Student: Which surface of the target does the binder cover?

Tutor: A mostly helical face of a plasmid stabilization system protein from unclassified Candidatus Bathyarchaeota, along with a neighboring strand. The binder is a nanobody. Every outcome we discuss is a prediction drawn from modeled structures of the complex, not a measurement.

Student: Here are the sequences, numbered straight along each chain rather than by an antibody scheme.

Target: MGSKLASFWTAKFTGTFKRGYKRLSGGVRRRVETAIEMLLSSKDPRKEGHRLHGPWEGCYSYEIGLKHRLIYKVEFERKEIEFLAVGTHKIY

Starting nanobody: QVQLVESGGGLVQTGDSLRLSCAASGRTLDNYWMGWFRQAPGKERELVAAISYDGRLMYYADFAKGRFTISRDNAKNMLYLRMSSLKPEDTAVYYCAALRLLSIYGIYKDEVYWGQGTQVTVSS

Backbone model:
């Protein structure tokens, strides 16, 4: 009965994300890519991360190892995930 | 240490279909996507389609959506591109590539492995 066709998300990346990504070590970069793949294939990417508040209202944080965070926003109407920033937890 | 060899190109007519193949040999690349790029004379090489190593995620350039289908067979280390409704503007050399996810989005360009290319010519 029901189908989950077209359940995969399209990725968008901000300049802030790109700058943060370039500063990461190769090992952390690979973990970030794995996280992005998981989020893009998730039925509801909001459930994979922690909801943020205040200046980041409407955004989510996904933990990368002990020290790093991936910040993203889910746009359901466009079926997109926008990746906003990545780095240590001080990027909040 | 990784070799990528394309096949299946040729001369076809507008409206025809064609299937390109890419055989990978040597080491399997951990966490690498596979993709097809093309380059027409006087133009820059452009992404056509890409597929994740497990086949669950796919990316298509706008010109390819609805006409082209990427797939892979990991047991055989093969990548495929089925092209239908071909047009003269699809004329190009088509390259197989192994690449990182963020290379698809222009963010990270290291460690892209290329095949030698196969010519596709679509006549009017």
């Amino acid at each position: 009965m029901g189908s989950k066709l077209a359940s995969f998300w399209t990725a968008k990346f901000t300049g802030t994300f790109k700058r943060g990504y370039k500063r990461l070590s190769g090992g952390v970069r690979r973990r970030v890519e794995t996280a992005i793949e998981m989020l893009l294939s998730s039925k509801d990417p909001r459930k994979e991360g922690h909801r943020l508040h205040g200046p980041w209202e409407g955004c989510y944080s996904y933990e990368i190892g002990l020290k790093h965070r991936l910040i993203y926003k889910v746009e359901f109407e466009r079926k997109e995930i926008e990746f906003l920033a990545v780095g240590t937890h001080k990027i909040y | 240490q990784v070799q990528l060899v394309e096949s299946g190109g040729g001369l076809v007519q507008t409206g025809d279909s064609l299937r390109l193949s890419c055989a990978a040999s040597g080491r399997t690349l951990d966490n690498y996507w596979m993709g097809w790029f093309r380059q027409a004379p006087g133009k820059e090489r452009e992404l056509v389609a890409a597929i994740s190593y497990d086949g669950r995620l796919m990316y298509y350039a706008d010109f390819a959506k609805g006409r082209f289908t990427i797939s892979r067979d990991n047991a055989k280390n093969m990548l495929y591109l089925r092209m239908s409704s071909l047009k003269p503007e699809d004329t190009a050399v088509y390259y197989c590539a192994a690449l990182r996810l963020l290379s698809i989005y222009g963010i990270y360009k290291d460690e892209v492995y290329w095949g030698q290319g196969t010519q596709v010519t679509v006549s009017s």

What touches what?

Tutor: The nanobody's CDR3 loop, including L101, L102, Y105, I107 and Y108, covers a patch around target F13, F17, Y21 and I36, while its R100 pairs with target E33. W33 in CDR1 and L57 in CDR2 meet target E37. This design is our first reference, and each mutant is built from the current reference and compared with it.

Student: What do the nanobody swaps R56Q and Y105W do?

Tutor: They are predicted to diminish binding sharply. R56 in CDR2 only grazes target S41, while Y105 rests on target A11 and F13. Tryptophan may be too bulky there, but the mutant has no reliable placement to check.

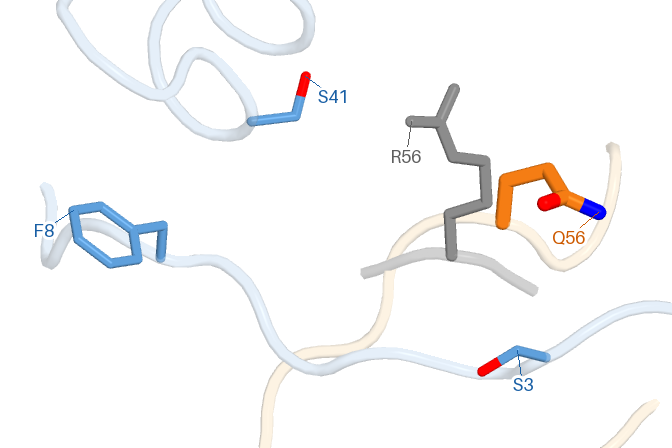
R56Q near target F8 and S41, with the old side chain gray, the new one orange and target residues blue. Throughout, dashed lines are the polar contacts of just the one model drawn; the description keeps to bonds found in a majority of the models.

Student: How about R100G with Y108N?

Tutor: That pair is predicted to destabilize the complex greatly. Glycine cannot keep the salt bridge to target E33, and asparagine offers less surface to target Y21 and R29. No dependable pose emerges, and either loss could matter.

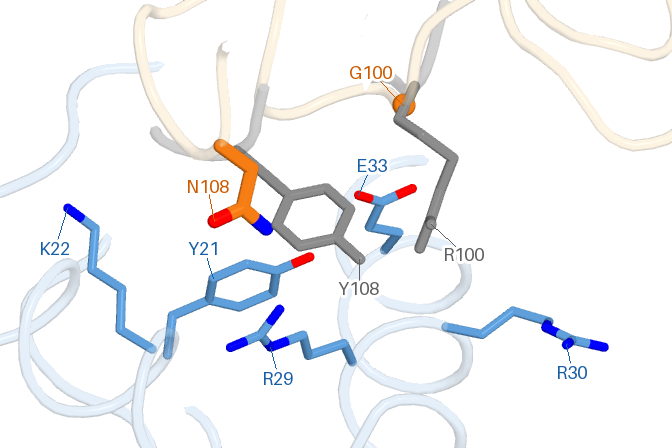
R100G and Y108N with target Y21, R29, R30 and E33.

Student: And L102F with Y108H?

Tutor: Binding is predicted to diminish steeply. L102 nestles among target F13, F17, Y21 and E33, where a rigid ring might not fit. Histidine also changes the contact with target Y21, and the docking is too uncertain to separate the effects.

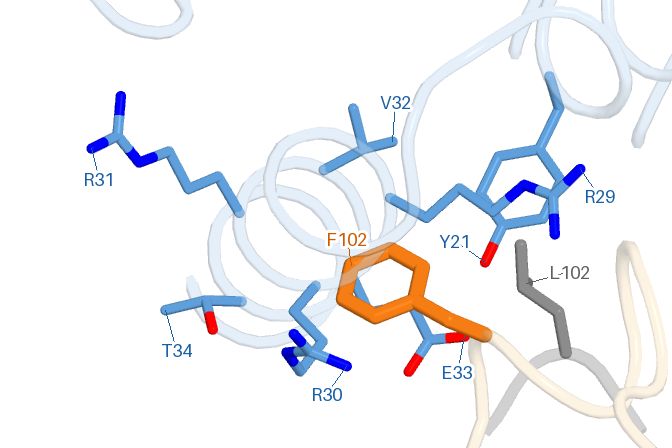
L102F, overlaid on the reference pose, near target Y21, R29 and E33.

Student: What about L101I and L102M?

Tutor: They are predicted to boost binding, so this mutant becomes the reference. The pose shifts, and position 101 moves from target I36 to E33. M102 keeps target F13, Y21 and E33, loses F17 and picks up I36. Flexible methionine may follow this surface better, though the swaps share the credit.

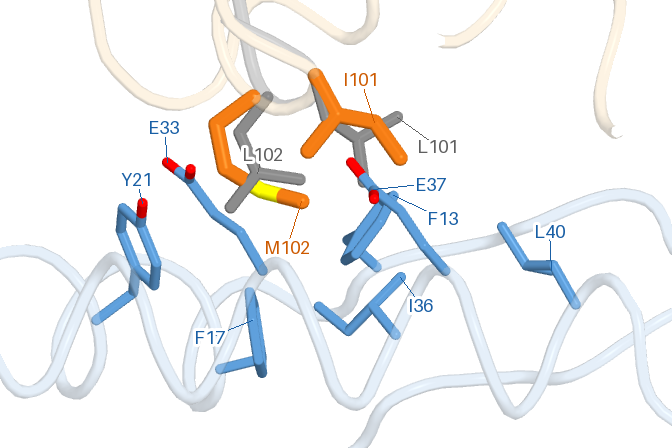
L101I and L102M with target F13, F17, Y21, E33 and I36.

Student: What follows from R56L, L57M and I107Y?

Tutor: A large predicted drop in binding. L57 now lies against target E37, L40 and S41, and I107 against target F13 and K18. Both branched side chains change shape, but without a settled pose neither can be singled out.

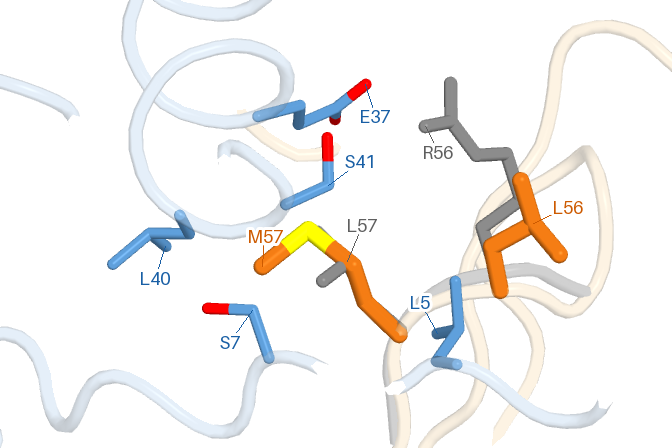
R56L and L57M, overlaid on the reference pose, near target E37, L40 and S41.

Student: Take R56F with I101N.

Tutor: This is predicted to destabilize the complex severely. Asparagine puts a polar group where I101 leans on target E33, and phenylalanine removes a charge at the rim near target S41. The new contacts remain unresolved.

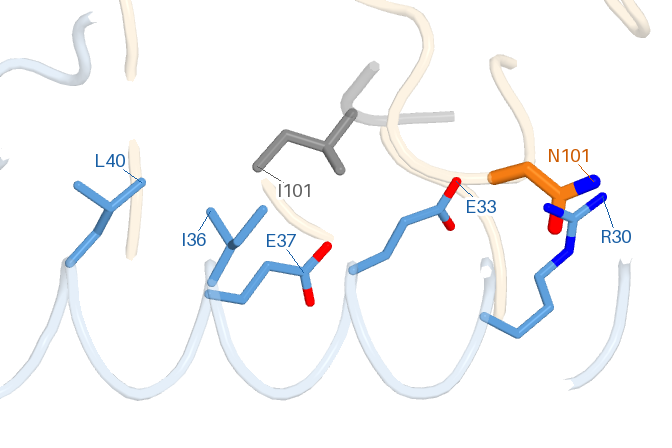
I101N, overlaid on the reference pose, near target E33, I36 and E37.

Student: And R56D, L57F and I101L?

Tutor: They are predicted to diminish binding heavily, leaving no credible arrangement. Leucine at 101 was tolerated in the starting design, so I suspect the others more: aspartate brings negative charge toward the region of target E37, and phenylalanine may crowd target L40 and S41.

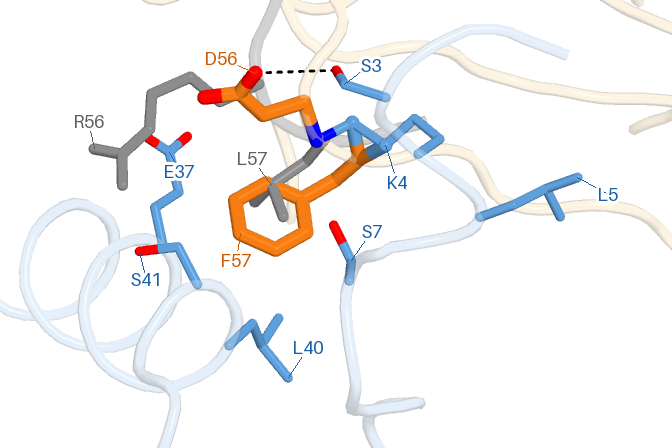
R56D and L57F with target E37, L40 and S41.

Student: What happens with Y53V, L57E and Y108T?

Tutor: The complex is predicted to be strongly destabilized, and its geometry is uncertain. Y53 only brushes target E37, but glutamate at 57 could repel that residue. Threonine also lacks the reach of Y108, which in this reference hydrogen-bonds to target R29.

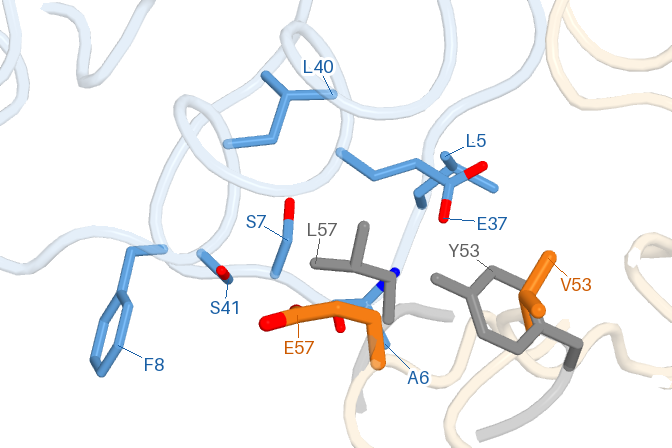
Y53V and L57E with target E37, L40 and S41.

Student: How do Y105T and Y108F fare?

Tutor: They are predicted to diminish binding. T105 keeps target F13 but loses A11. F108 still meets target Y21 and R29 and adds K22, yet has no hydroxyl for the hydrogen bond. M102 also loses target I36, so the cost may extend beyond the swapped positions.

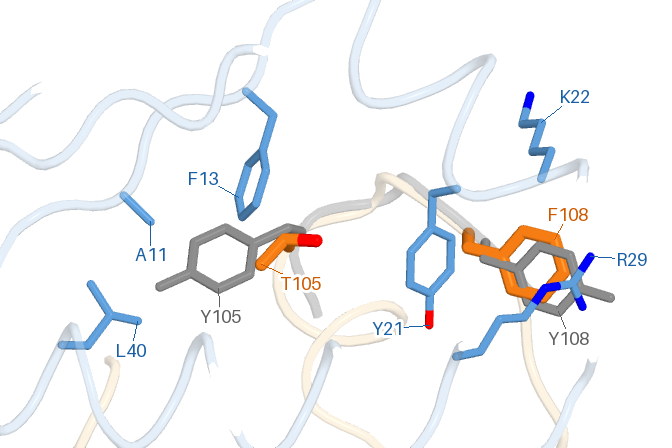
Y105T and Y108F with target A11, F13, Y21, K22 and R29.

Student: What of W33K with L57F?

Tutor: These swaps are predicted to destabilize the complex badly. The nanobody's W33 both lies against target E37 and hydrogen-bonds to it. Lysine could pair with that charge but lacks the broad ring, and L57F alters the same patch. Neither gets a trustworthy position.

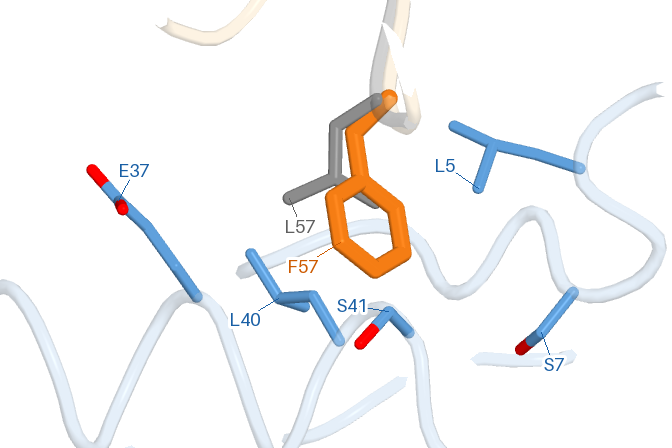
L57F, overlaid on the reference pose, near target E37, L40 and S41.

Student: Consider G55I, R56K and Y105R.

Tutor: Predicted binding falls a long way, with no clear docking. G55 makes no lasting contact, though glycine may help CDR2 turn. R56K keeps the charge, while Y105R puts a charged group against nonpolar target A11 and F13, plausibly a poor match.

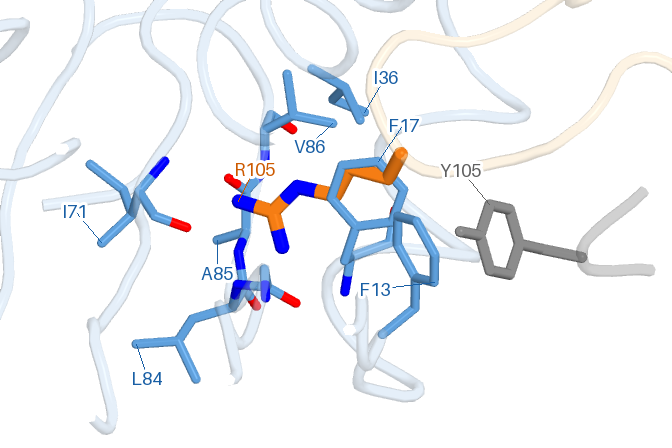
Y105R, overlaid on the reference pose, near target F13, F17 and I36.

Student: And R56Y with R100H?

Tutor: They are predicted to diminish binding greatly. R100 sits near positively charged target R30, but histidine, shorter and mostly neutral, would relieve that repulsion at the expense of the salt bridge to E33. The pose is doubtful, and R56Y may contribute.

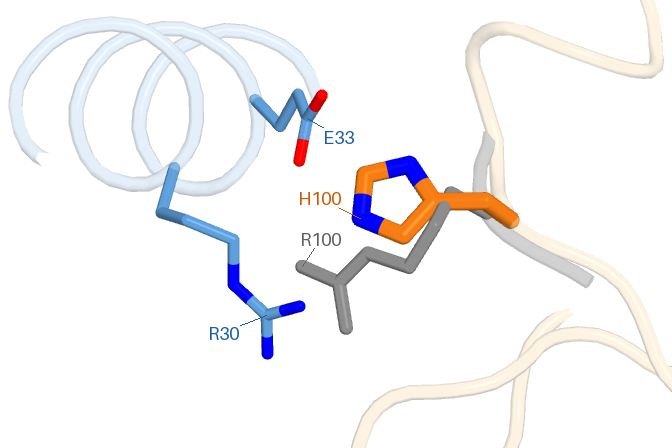
R100H with target R30 and E33.

Student: What about M102F with Y108V?

Tutor: The complex is predicted to be much less stable. Phenylalanine again takes the enclosed spot among target F13, Y21, E33 and I36, while valine gives up the hydrogen bond to target R29. No firm pose shows which matters more.

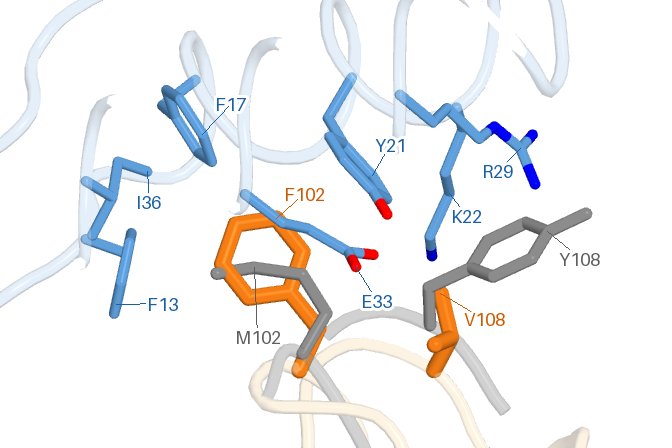
M102F and Y108V with target F13, Y21, R29, E33 and I36.

Student: And L57Y with Y108W?

Tutor: These are predicted to destabilize the complex substantially. Both enlarge side chains already in contact, one by target E37 and L40, the other by target Y21 and R29. Crowding is plausible, though the placement is too unsure to confirm it.

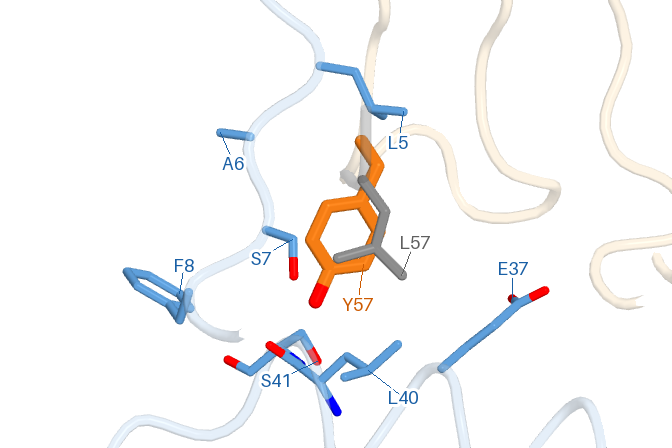
L57Y with target E37, L40 and S41.

Student: How about S103A, I104V and Y108V?

Tutor: They are predicted to boost binding greatly, and this mutant becomes the reference. Positions 103 and 104 make no steady target contact before or after. V108 keeps target Y21 but lets go of R29, while M102 gains target F17. Smaller side chains may let CDR3 settle better, though no swap is isolated. Since valine is tolerated here, M102F looks the likelier problem in the earlier pair.

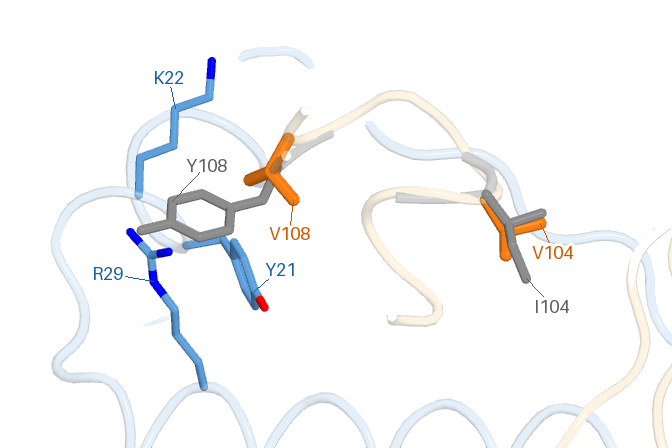
I104V and Y108V with target Y21, K22 and R29.

Student: What do R100S and I107Y do?

Tutor: Binding is predicted to diminish drastically, without a convincing pose. R100 now hydrogen-bonds to target Y21 as well as pairing with E33, and serine is too short to do both. Tyrosine may also overfill the place of I107 by target F13 and K18.

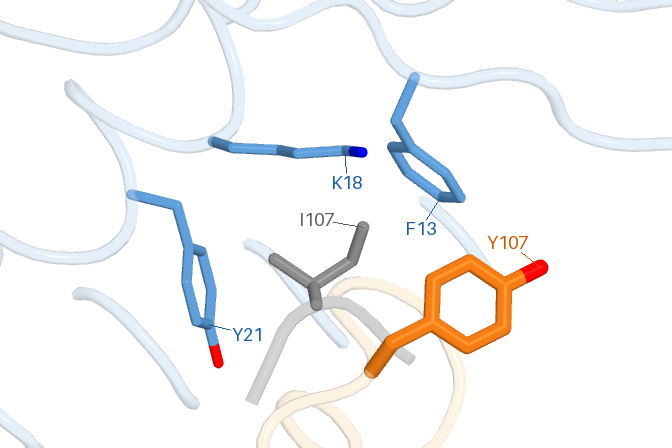
I107Y, overlaid on the reference pose, near target F13, K18 and Y21.

Student: And R56K, I107F and D110L?

Tutor: They are predicted to destabilize the complex markedly. The nanobody docks differently, and none of the new side chains holds a steady contact. Position 107 loses target F13 and K18, while 56 and 110 lose only glancing touches with target S41 and R29. That casts suspicion on the ring at 107.

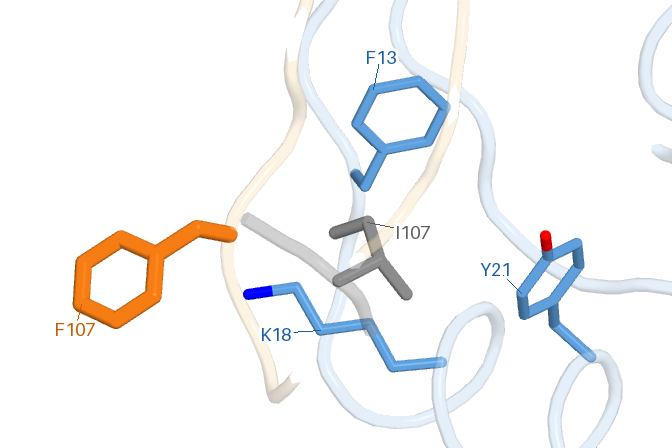
I107F with target F13, K18 and Y21.

Student: What comes of Y32R, R100G and M102L?

Tutor: This set is predicted to diminish binding. Position 32, previously out of contact, brings a positive charge near target R30. G100 loses the bonds to target E33 and Y21, and L102 keeps the target's aromatic residues but loses E33 and I36. A new salt bridge from nanobody D110 to target R29 apparently cannot compensate.

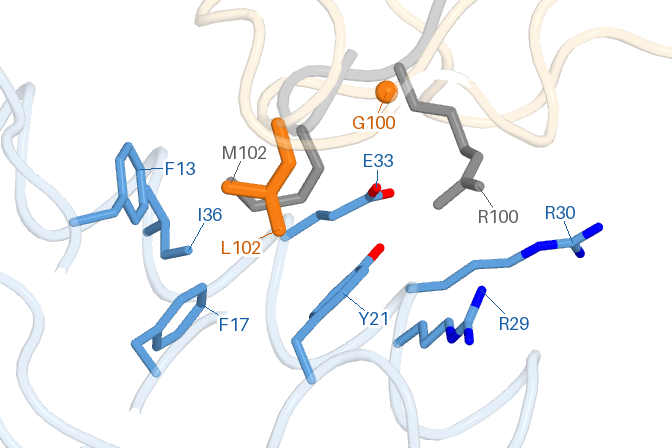
R100G and M102L with target F13, F17, Y21, E33 and I36.

Student: And R56Q, M58V and R100D?

Tutor: A major loss of stability is predicted, with no well-defined complex. R56 and M58 only skim target S41 and L5. Aspartate at 100 might suit target R29 and R30, but it would face E33 with a like charge, which seems the likeliest cost.

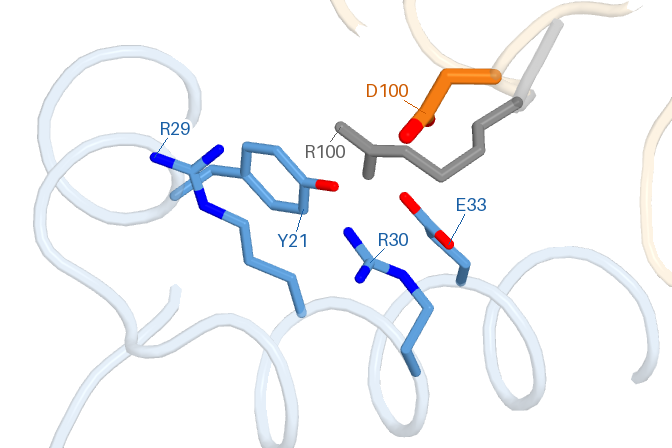
R100D, overlaid on the reference pose, near target Y21, R29, R30 and E33.

Student: Which design comes out best overall?

Tutor: The one carrying L101I, L102M, S103A, I104V and Y108V. It is predicted to bind far better than the start, with a confidently modeled interface.

Final nanobody: QVQLVESGGGLVQTGDSLRLSCAASGRTLDNYWMGWFRQAPGKERELVAAISYDGRLMYYADFAKGRFTISRDNAKNMLYLRMSSLKPEDTAVYYCAALRIMAVYGIVKDEVYWGQGTQVTVSS

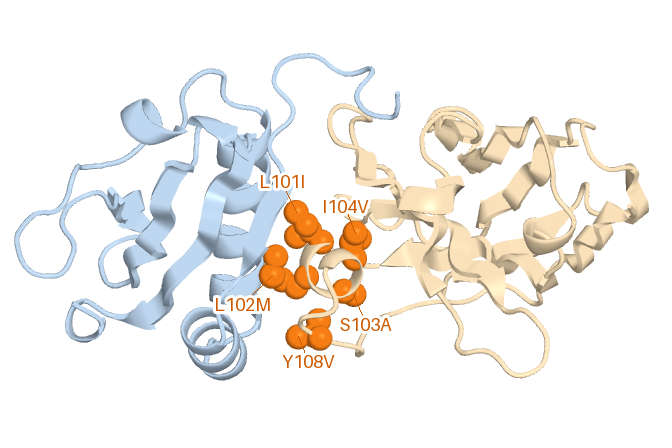
The final complex, with the target pale blue, the nanobody pale orange and side chains that differ from the start as orange spheres.

Student: So what does this target want from a binder?

Tutor: The predictions favor a CDR3 with compact or flexible nonpolar side chains: M102 among target F13, F17, Y21 and I36, I101 against E33, I107 by F13 and K18, and V108 on Y21, with small residues at 103 and 104. Around these, they favor Y105 over target A11 and F13, R100 bonding to target E33 and Y21, and W33 and L57 at target E37.

They disfavor aromatic rings at 57, 102 and 107, acids facing target E33 or E37, and shortening R100. Every mutant that replaces R56 also fares poorly, which its slight contact does not explain. Because swaps always come in groups, these preferences are inferences from combinations.